# Side-chain swaps in a minibinder against a YdhG-like protein

The target is a YdhG-like domain-containing protein from Alphaproteobacteria. Its site spans several strands, their neighboring loops and the amino terminus, mixing aromatic and basic side chains.

Target sequence: MVQSKAADVDTFLADADPARRPWLEKLRQMVRTNLPGHVEGMQWGMPVYSVDGKAIIAFASQKQYVSIYLTGVTIPPQHEEAWSKLDHGKGCVRFRKAEKIEFDLLAAILRDGVKA

Starting binder, 93 residues: QSLPEVLNQVEFLIAQEDDLIESIEDELEKSKEDKEANKSVYEESAKRLKEIKKLAKELERIIKEVKGLDDETAIKLMEEYIEKFEKFIKNNQ

The predicted pose of the binder on its target:
């Protein structure tokens, strides 16, 4: 697992692999746009987005892929088929090519699936 | 720190441990493609996998144990585990 020493997300992105940086920047903006009331911060070496003190979504730039952690989200039934086709585990999804991140799907999941 | 906040952190750790196990298993699979050239990577990844699986089993035991505890004791036990996990991650960068 890659842990950034950056103190904020601006620094995390400035330090990121240049090939991934545009996609990580897009990921940051997608989360911020689709998570009203969020607090953005760094935790466990990665960007973490919280609402009411509860971490909802985070992302990390691993050696082999981009990880997106969705532990504050329940996958809505209308998105379960698309979700099942992704490389996902227990509350995470992985993208080996950052340009293939499913931004529209993830945005919809955030809008529809944040746990109470 | 409150019980809901600590539980949220533990849920995040479960997801991170699952992802880390997947990442290490991926490294092991790649190291098998040329065992002679990748022996050091294979041995290190195998050691890390054993360590993280041990941590994951410990968390499973803690989750069961805290159900019978008062909030303060449950929080302390989970916070001690979180610190151990953070140390493992820091030492395995």
């Amino acid at each position: 697992m890659v842990q950034s020493k950056a103190a904020d997300v601006d620094t995390f992105l400035a330090d990121a692999d240049p090939a991934r940086r545009p996609w990580l920047e897009k990921l940051r903006q997608m989360v911020r746009t689709n998570l009203p009331g969020h607090v953005e911060g760094m935790q466990w070496g990665m960007p973490v987005y919280s609402v009411d003190g509860k971490a909802i979504i985070a992302f990390a730039s691993q050696k082999q892929y981009v990880s997106i952690y969705l532990t504050g989200v329940t996958i809505p039934p209308q998105h379960e088929e698309a979700w099942s086709k992704l490389d996902h585990g227990k509350g995470c999804v992985r993208f080996r090519k950052a340009e293939k991140i499913e931004f529209d799907l993830l945005a919809a999941i955030l809008r529809d699936g944040v746990k109470a | 720190q409150s019980l809901p906040e600590v539980l949220n952190q533990v849920e995040f750790l479960i997801a991170q441990e699952d992802d880390l196990i997947e990442s290490i298993e991926d490294e092991l699979e790649k190291s098998k493609e040329d065992k002679e050239a990748n022996k050091s990577v294979y041995e290190e990844s195998a050691k890390r996998l054993k360590e993280i699986k041990k941590l994951a089993k410990e968390l499973e035991r803690i989750i069961k144990e805290v159900k019978g505890l008062d909030d303060e004791t449950a929080i302390k036990l989970m916070e001690e585990y979180i610190e151990k996990f953070e140390k493992f991650i820091k030492n395995n960068q």

The binder lies across the site mainly through its first helix, with help from its third. All structures and outcomes here are computed predictions, and none comes from an experiment. Each trial is compared with the parent sequence, meaning the best design so far.

Trial 1. E11S shortens the binder's Glu11, which sits in helix 1 and only grazes target Thr71. Computed binding is essentially unchanged, and the parent sequence stays. Serine makes the same faint contact, suggesting that the acid contributes little.

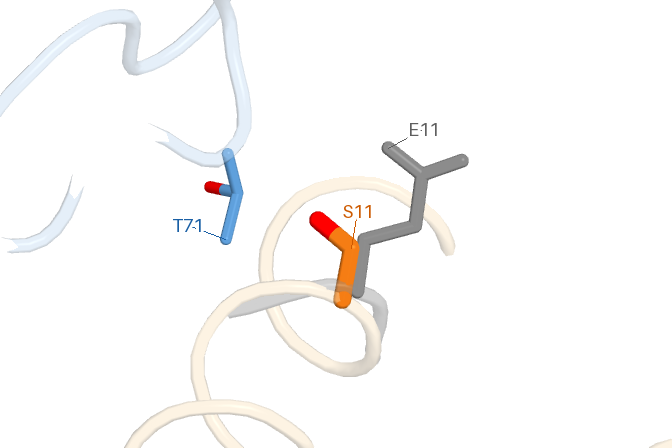
E11S beside target Thr71, with the old side chain gray, the new one orange and target residues blue. Throughout, dashed lines are the polar contacts of just the one model drawn; the description keeps to bonds found in a majority of the models.

Trial 2. F12D replaces the helix 1 ring that rests against target Trp44, Ala55, Ala58 and Tyr69. Computed binding goes down sharply, so Phe12 is retained. The complex can no longer be modelled with confidence. Aspartate is short and charged, and probably cannot cover this largely nonpolar patch.

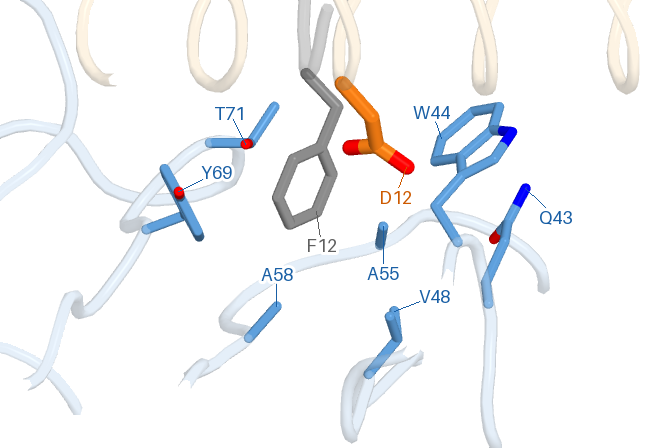
F12D with target residues including Trp44, Ala55, Ala58 and Tyr69.

Trial 3. Q9Y+D18R changes two helix 1 residues: Gln9 leans on target Trp44, and Asp18 touches target Lys90 and hydrogen-bonds to its backbone. Computed binding goes down, and neither swap is kept. Tyr9 hardly reaches the tryptophan, while Arg18 loses the hydrogen bond and brings positive charge near the lysine. Either change could be responsible.

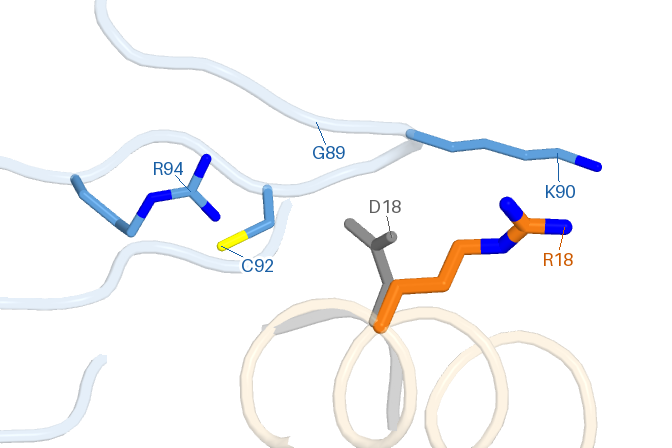
D18R with target Gly89, Lys90, Cys92 and Arg94.

Trial 4. E5L alters Glu5, which brushes target Gly53 from the start of helix 1. Computed binding goes up, and the swap enters the parent sequence. Leu5 settles against target Gly53 and Lys54, probably because its hydrocarbon suits the exposed glycine and the lysine's nonpolar stem. Elsewhere, binder Phe85 comes into contact with target Trp44.

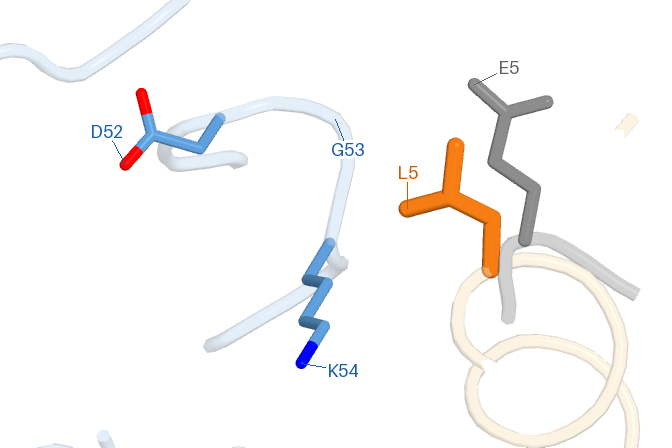
E5L with target Asp52, Gly53 and Lys54.

Trial 5. F85I exchanges that helix 3 ring, now against target Trp44, for a branched side chain. The swap leaves computed binding about level and is dropped. Ile85 has no lasting contact with the target, so the ring's contact appears dispensable.

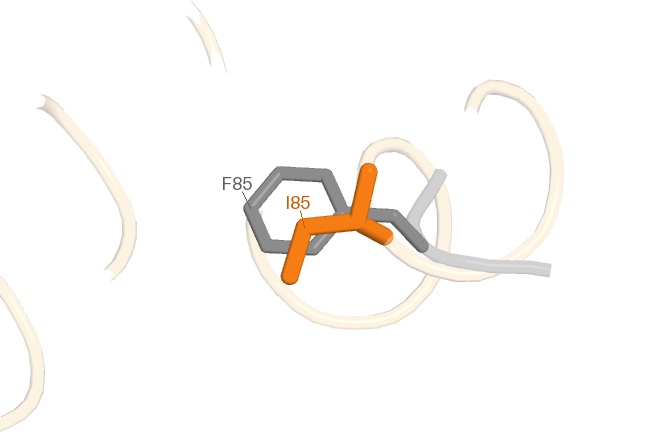
F85I with the old binder laid onto the new pose and no target residue near enough to draw.

Trial 6. L13I moves the branch point of Leu13, another helix 1 neighbor of target Trp44. Up goes computed binding, and Ile13 joins Leu5 in the parent sequence. Isoleucine touches the same tryptophan, while binder Arg48 in helix 2 gains a hydrogen bond to the backbone of target Met1. A subtle improvement in fit is possible, but the contacts offer no clear explanation.

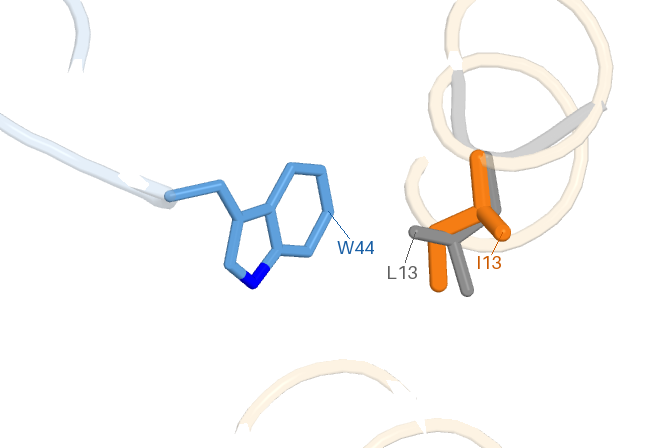
L13I beside target Trp44.

Trial 7. N8D turns a helix 1 amide into an acid. Asn8 lies against target Lys54 and Ala55 and hydrogen-bonds to the alanine's backbone. With the swap, computed binding goes down, so asparagine stays. Asp8 touches only the lysine. An amide can donate a hydrogen bond and a carboxylate cannot, which may explain why the opposite charge nearby is not enough.

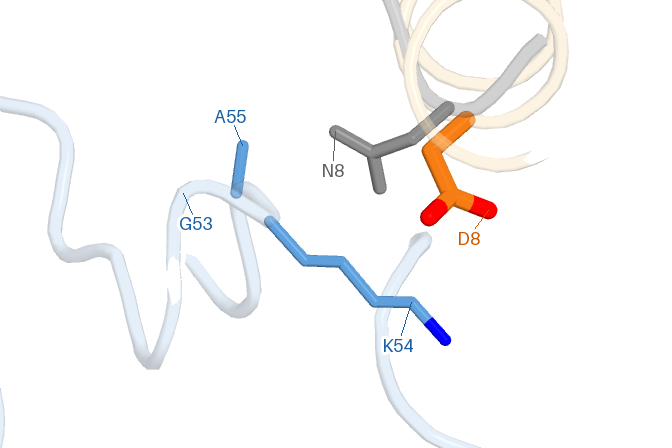
N8D with target Gly53, Lys54 and Ala55.

Trial 8. E27G+E86Q removes two acids. Glu27 in helix 1 touches target Lys63 and hydrogen-bonds to the backbone of target Met1; Glu86 in helix 3 touches and hydrogen-bonds to target Trp44. Computed binding holds steady, and the parent sequence stands. Gly27 loses contact, and Gln86 stays beside the tryptophan without the hydrogen bond. Neither bond seems essential.

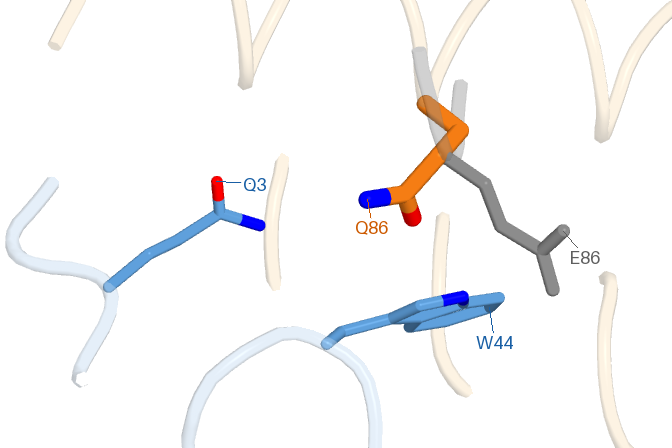
E86Q with target Gln3 and Trp44.

Trial 9. Q9K+F85L changes Gln9 in helix 1 and Phe85 in helix 3, both against target Trp44. The pair is set aside because computed binding goes down. Lys9 still meets the ring, but Leu85 does not. Since isoleucine lost that contact harmlessly, suspicion falls on the new charge at position 9, though the swaps are not tested separately.

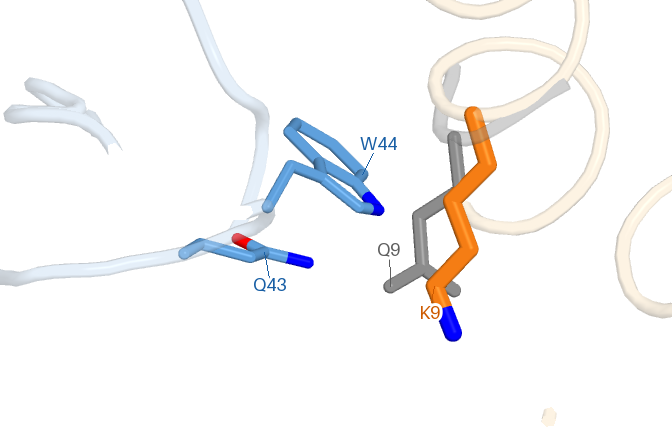
Q9K with target Gln43 and Trp44.

Trial 10. Q16D shortens and charges Gln16, which reaches from the middle of helix 1 to target Trp44, Met46 and Tyr69. Computed binding goes down steeply, and glutamine is kept. Asp16 hydrogen-bonds to target Tyr69 and touches target Met1, but leaves the tryptophan and Met46. A short acid probably fills this recess poorly and is costly to strip of water.

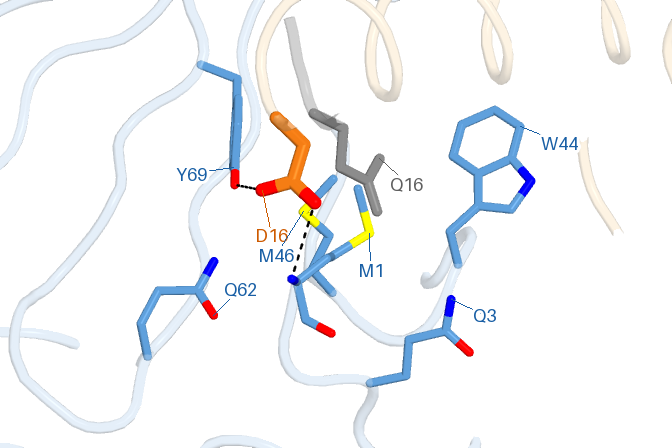
Q16D with target residues including Met1, Trp44, Met46 and Tyr69.

Trial 11. F12M+E22K makes two changes in helix 1. Phe12 now touches target Trp44, Met46, Val48, Ala55, Ala58, Tyr69 and Thr71, while Glu22 rests against target Arg94. Computed binding goes up, and both swaps pass into the parent sequence. Met12 keeps target Trp44, Ala55, Tyr69 and Thr71, suggesting that a flexible nonpolar chain can stand in for the ring. Lys22 still touches target Arg94, despite the like charge of that residue and of target Arg96. The contacts do not explain the gain, and neither swap can be credited alone.

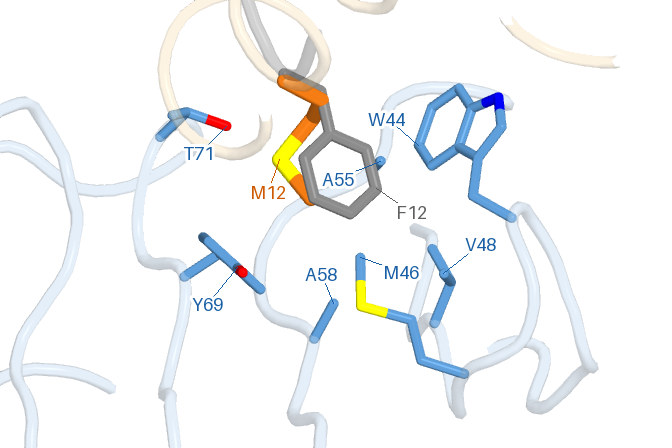
F12M with target residues including Trp44, Ala55, Tyr69 and Thr71.

Trial 12. I24L+K30V acts late in helix 1, where Ile24 meets target Met1 and Lys30 meets target Gln64. There is no real movement in computed binding, so the pair is not adopted. Leu24 preserves the methionine contact, while Val30 only skims the glutamine. This end of the helix appears fairly tolerant.

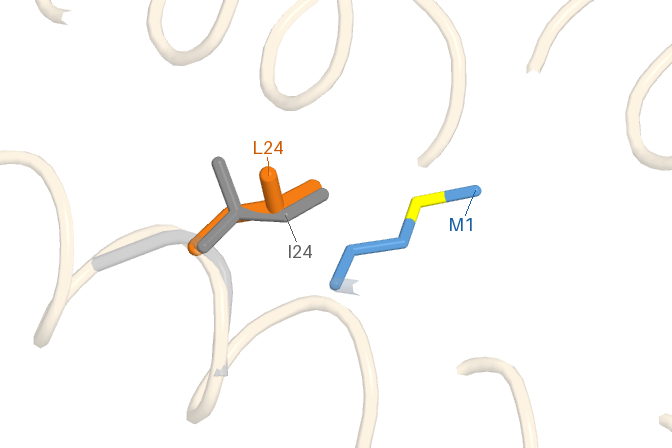
I24L beside target Met1.

Trial 13. L5E+K22E restores two original glutamates, replacing Leu5 against target Gly53 and Lys54, and Lys22 against target Arg94. Computed binding goes down, leaving the parent sequence as it was. Glu5 just brushes target Gly53, and Glu22 grazes target Tyr65 and Arg94 without forming a salt bridge. Losing the leucine could account for the decline, given trial 4, so the value of Lys22 remains uncertain.

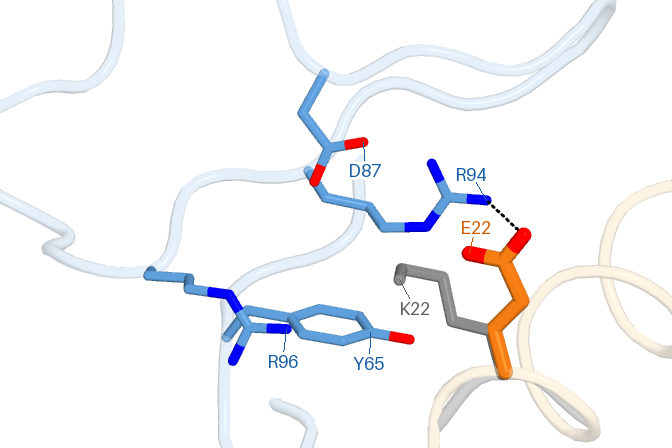
K22E with target Tyr65, Asp87, Arg94 and Arg96.

Trial 14. D18N+Q93H changes Asp18, beside target Lys90, and the binder's last residue. Gln93 lies along target Gln3, Ser4 and Lys5 and hydrogen-bonds to the serine's backbone. Computed binding stays much the same, and neither swap is carried forward. Asn18 loses contact and His93 keeps only target Lys5. A new salt bridge between binder Glu11 and target Lys115 may offset these losses.

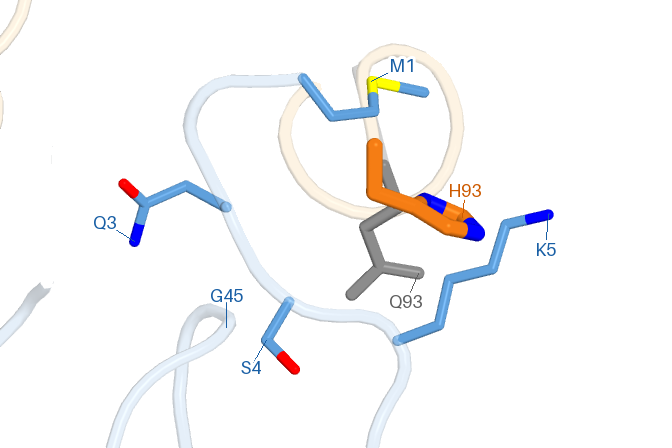
Q93H with target residues including Gln3, Ser4 and Lys5.

Trial 15. Q16R puts a longer, positive side chain in place of Gln16, among target Trp44, Met46 and Tyr69. The result is no appreciable change in computed binding, and Gln16 remains. Arg16 lies against target Met46 and Tyr69 and hydrogen-bonds to target Gln3, Tyr69 and the Trp44 backbone. Unlike aspartate, both glutamine and arginine offer reach and hydrogen-bond donors, which may be what this recess needs.

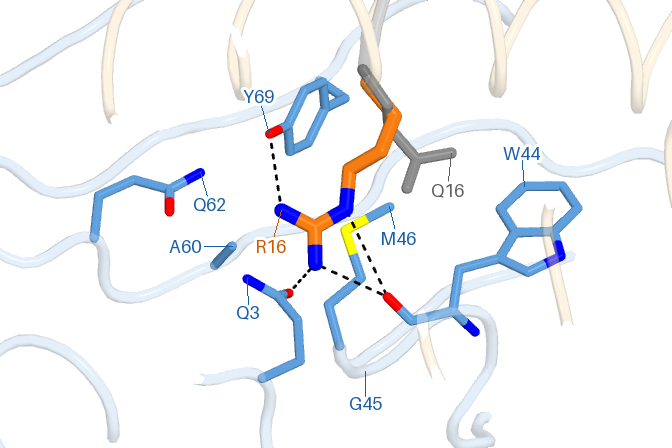
Q16R with target residues including Gln3, Trp44, Met46 and Tyr69.

Trial 16. S45D adds an acid in helix 2, where Ser45 makes no sustained contact with the target. Computed binding is flat, and the swap is not kept. Asp45 only skirts target Met1, probably too remote to matter.

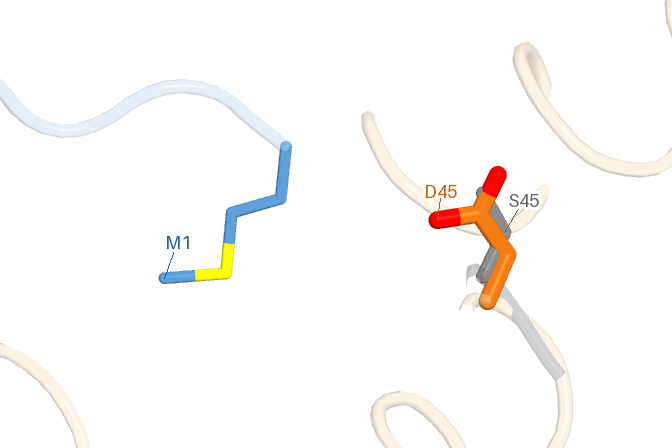
S45D beside target Met1.

The best design overall is the parent sequence from trial 11, carrying E5L+F12M+L13I+E22K. Its computed binding is far above that of the starting binder, and its interface is predicted with confidence.

Final sequence: QSLPLVLNQVEMIIAQEDDLIKSIEDELEKSKEDKEANKSVYEESAKRLKEIKKLAKELERIIKEVKGLDDETAIKLMEEYIEKFEKFIKNNQ

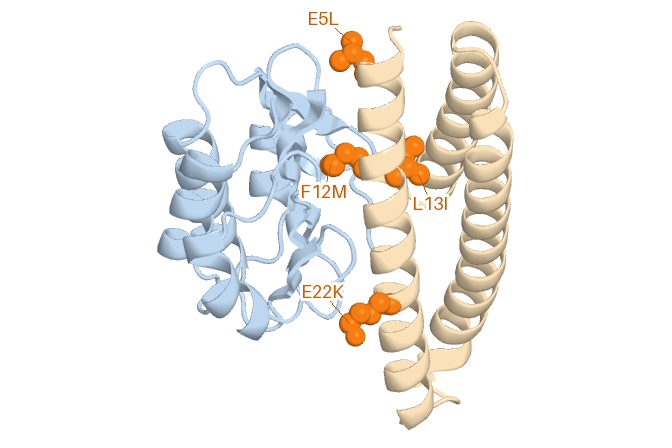
The whole final complex, with the target pale blue, the binder pale orange and side chains that differ from the start as orange spheres.

The predictions favor a binder whose first helix covers the patch around target Trp44 and Tyr69. Binder position 12 calls for a sizeable nonpolar side chain, methionine or phenylalanine, and position 16 for a long hydrogen-bond donor, glutamine or arginine. Isoleucine is preferred to leucine at 13, and leucine to glutamate at 5. Asparagine at 8 supplies a hydrogen bond to the target backbone. Glutamine is the safer choice at 9, although its replacements appear only in pairs.

Binder Asp19 hydrogen-bonds to target Tyr65, Ser67 and Tyr69 and forms a salt bridge with target Arg94, while binder Asp26 pairs with target Arg96. Both look worth keeping, but neither is tested. Binder positions 11, 24, 27, 30, 45, 86 and 93 tolerate the swaps tried.

The predictions argue most strongly against aspartate at binder positions 12 and 16, and also against it at 8. Although the site is bordered by basic residues, these positions appear to need nonpolar cover or a well-placed donor more than negative charge.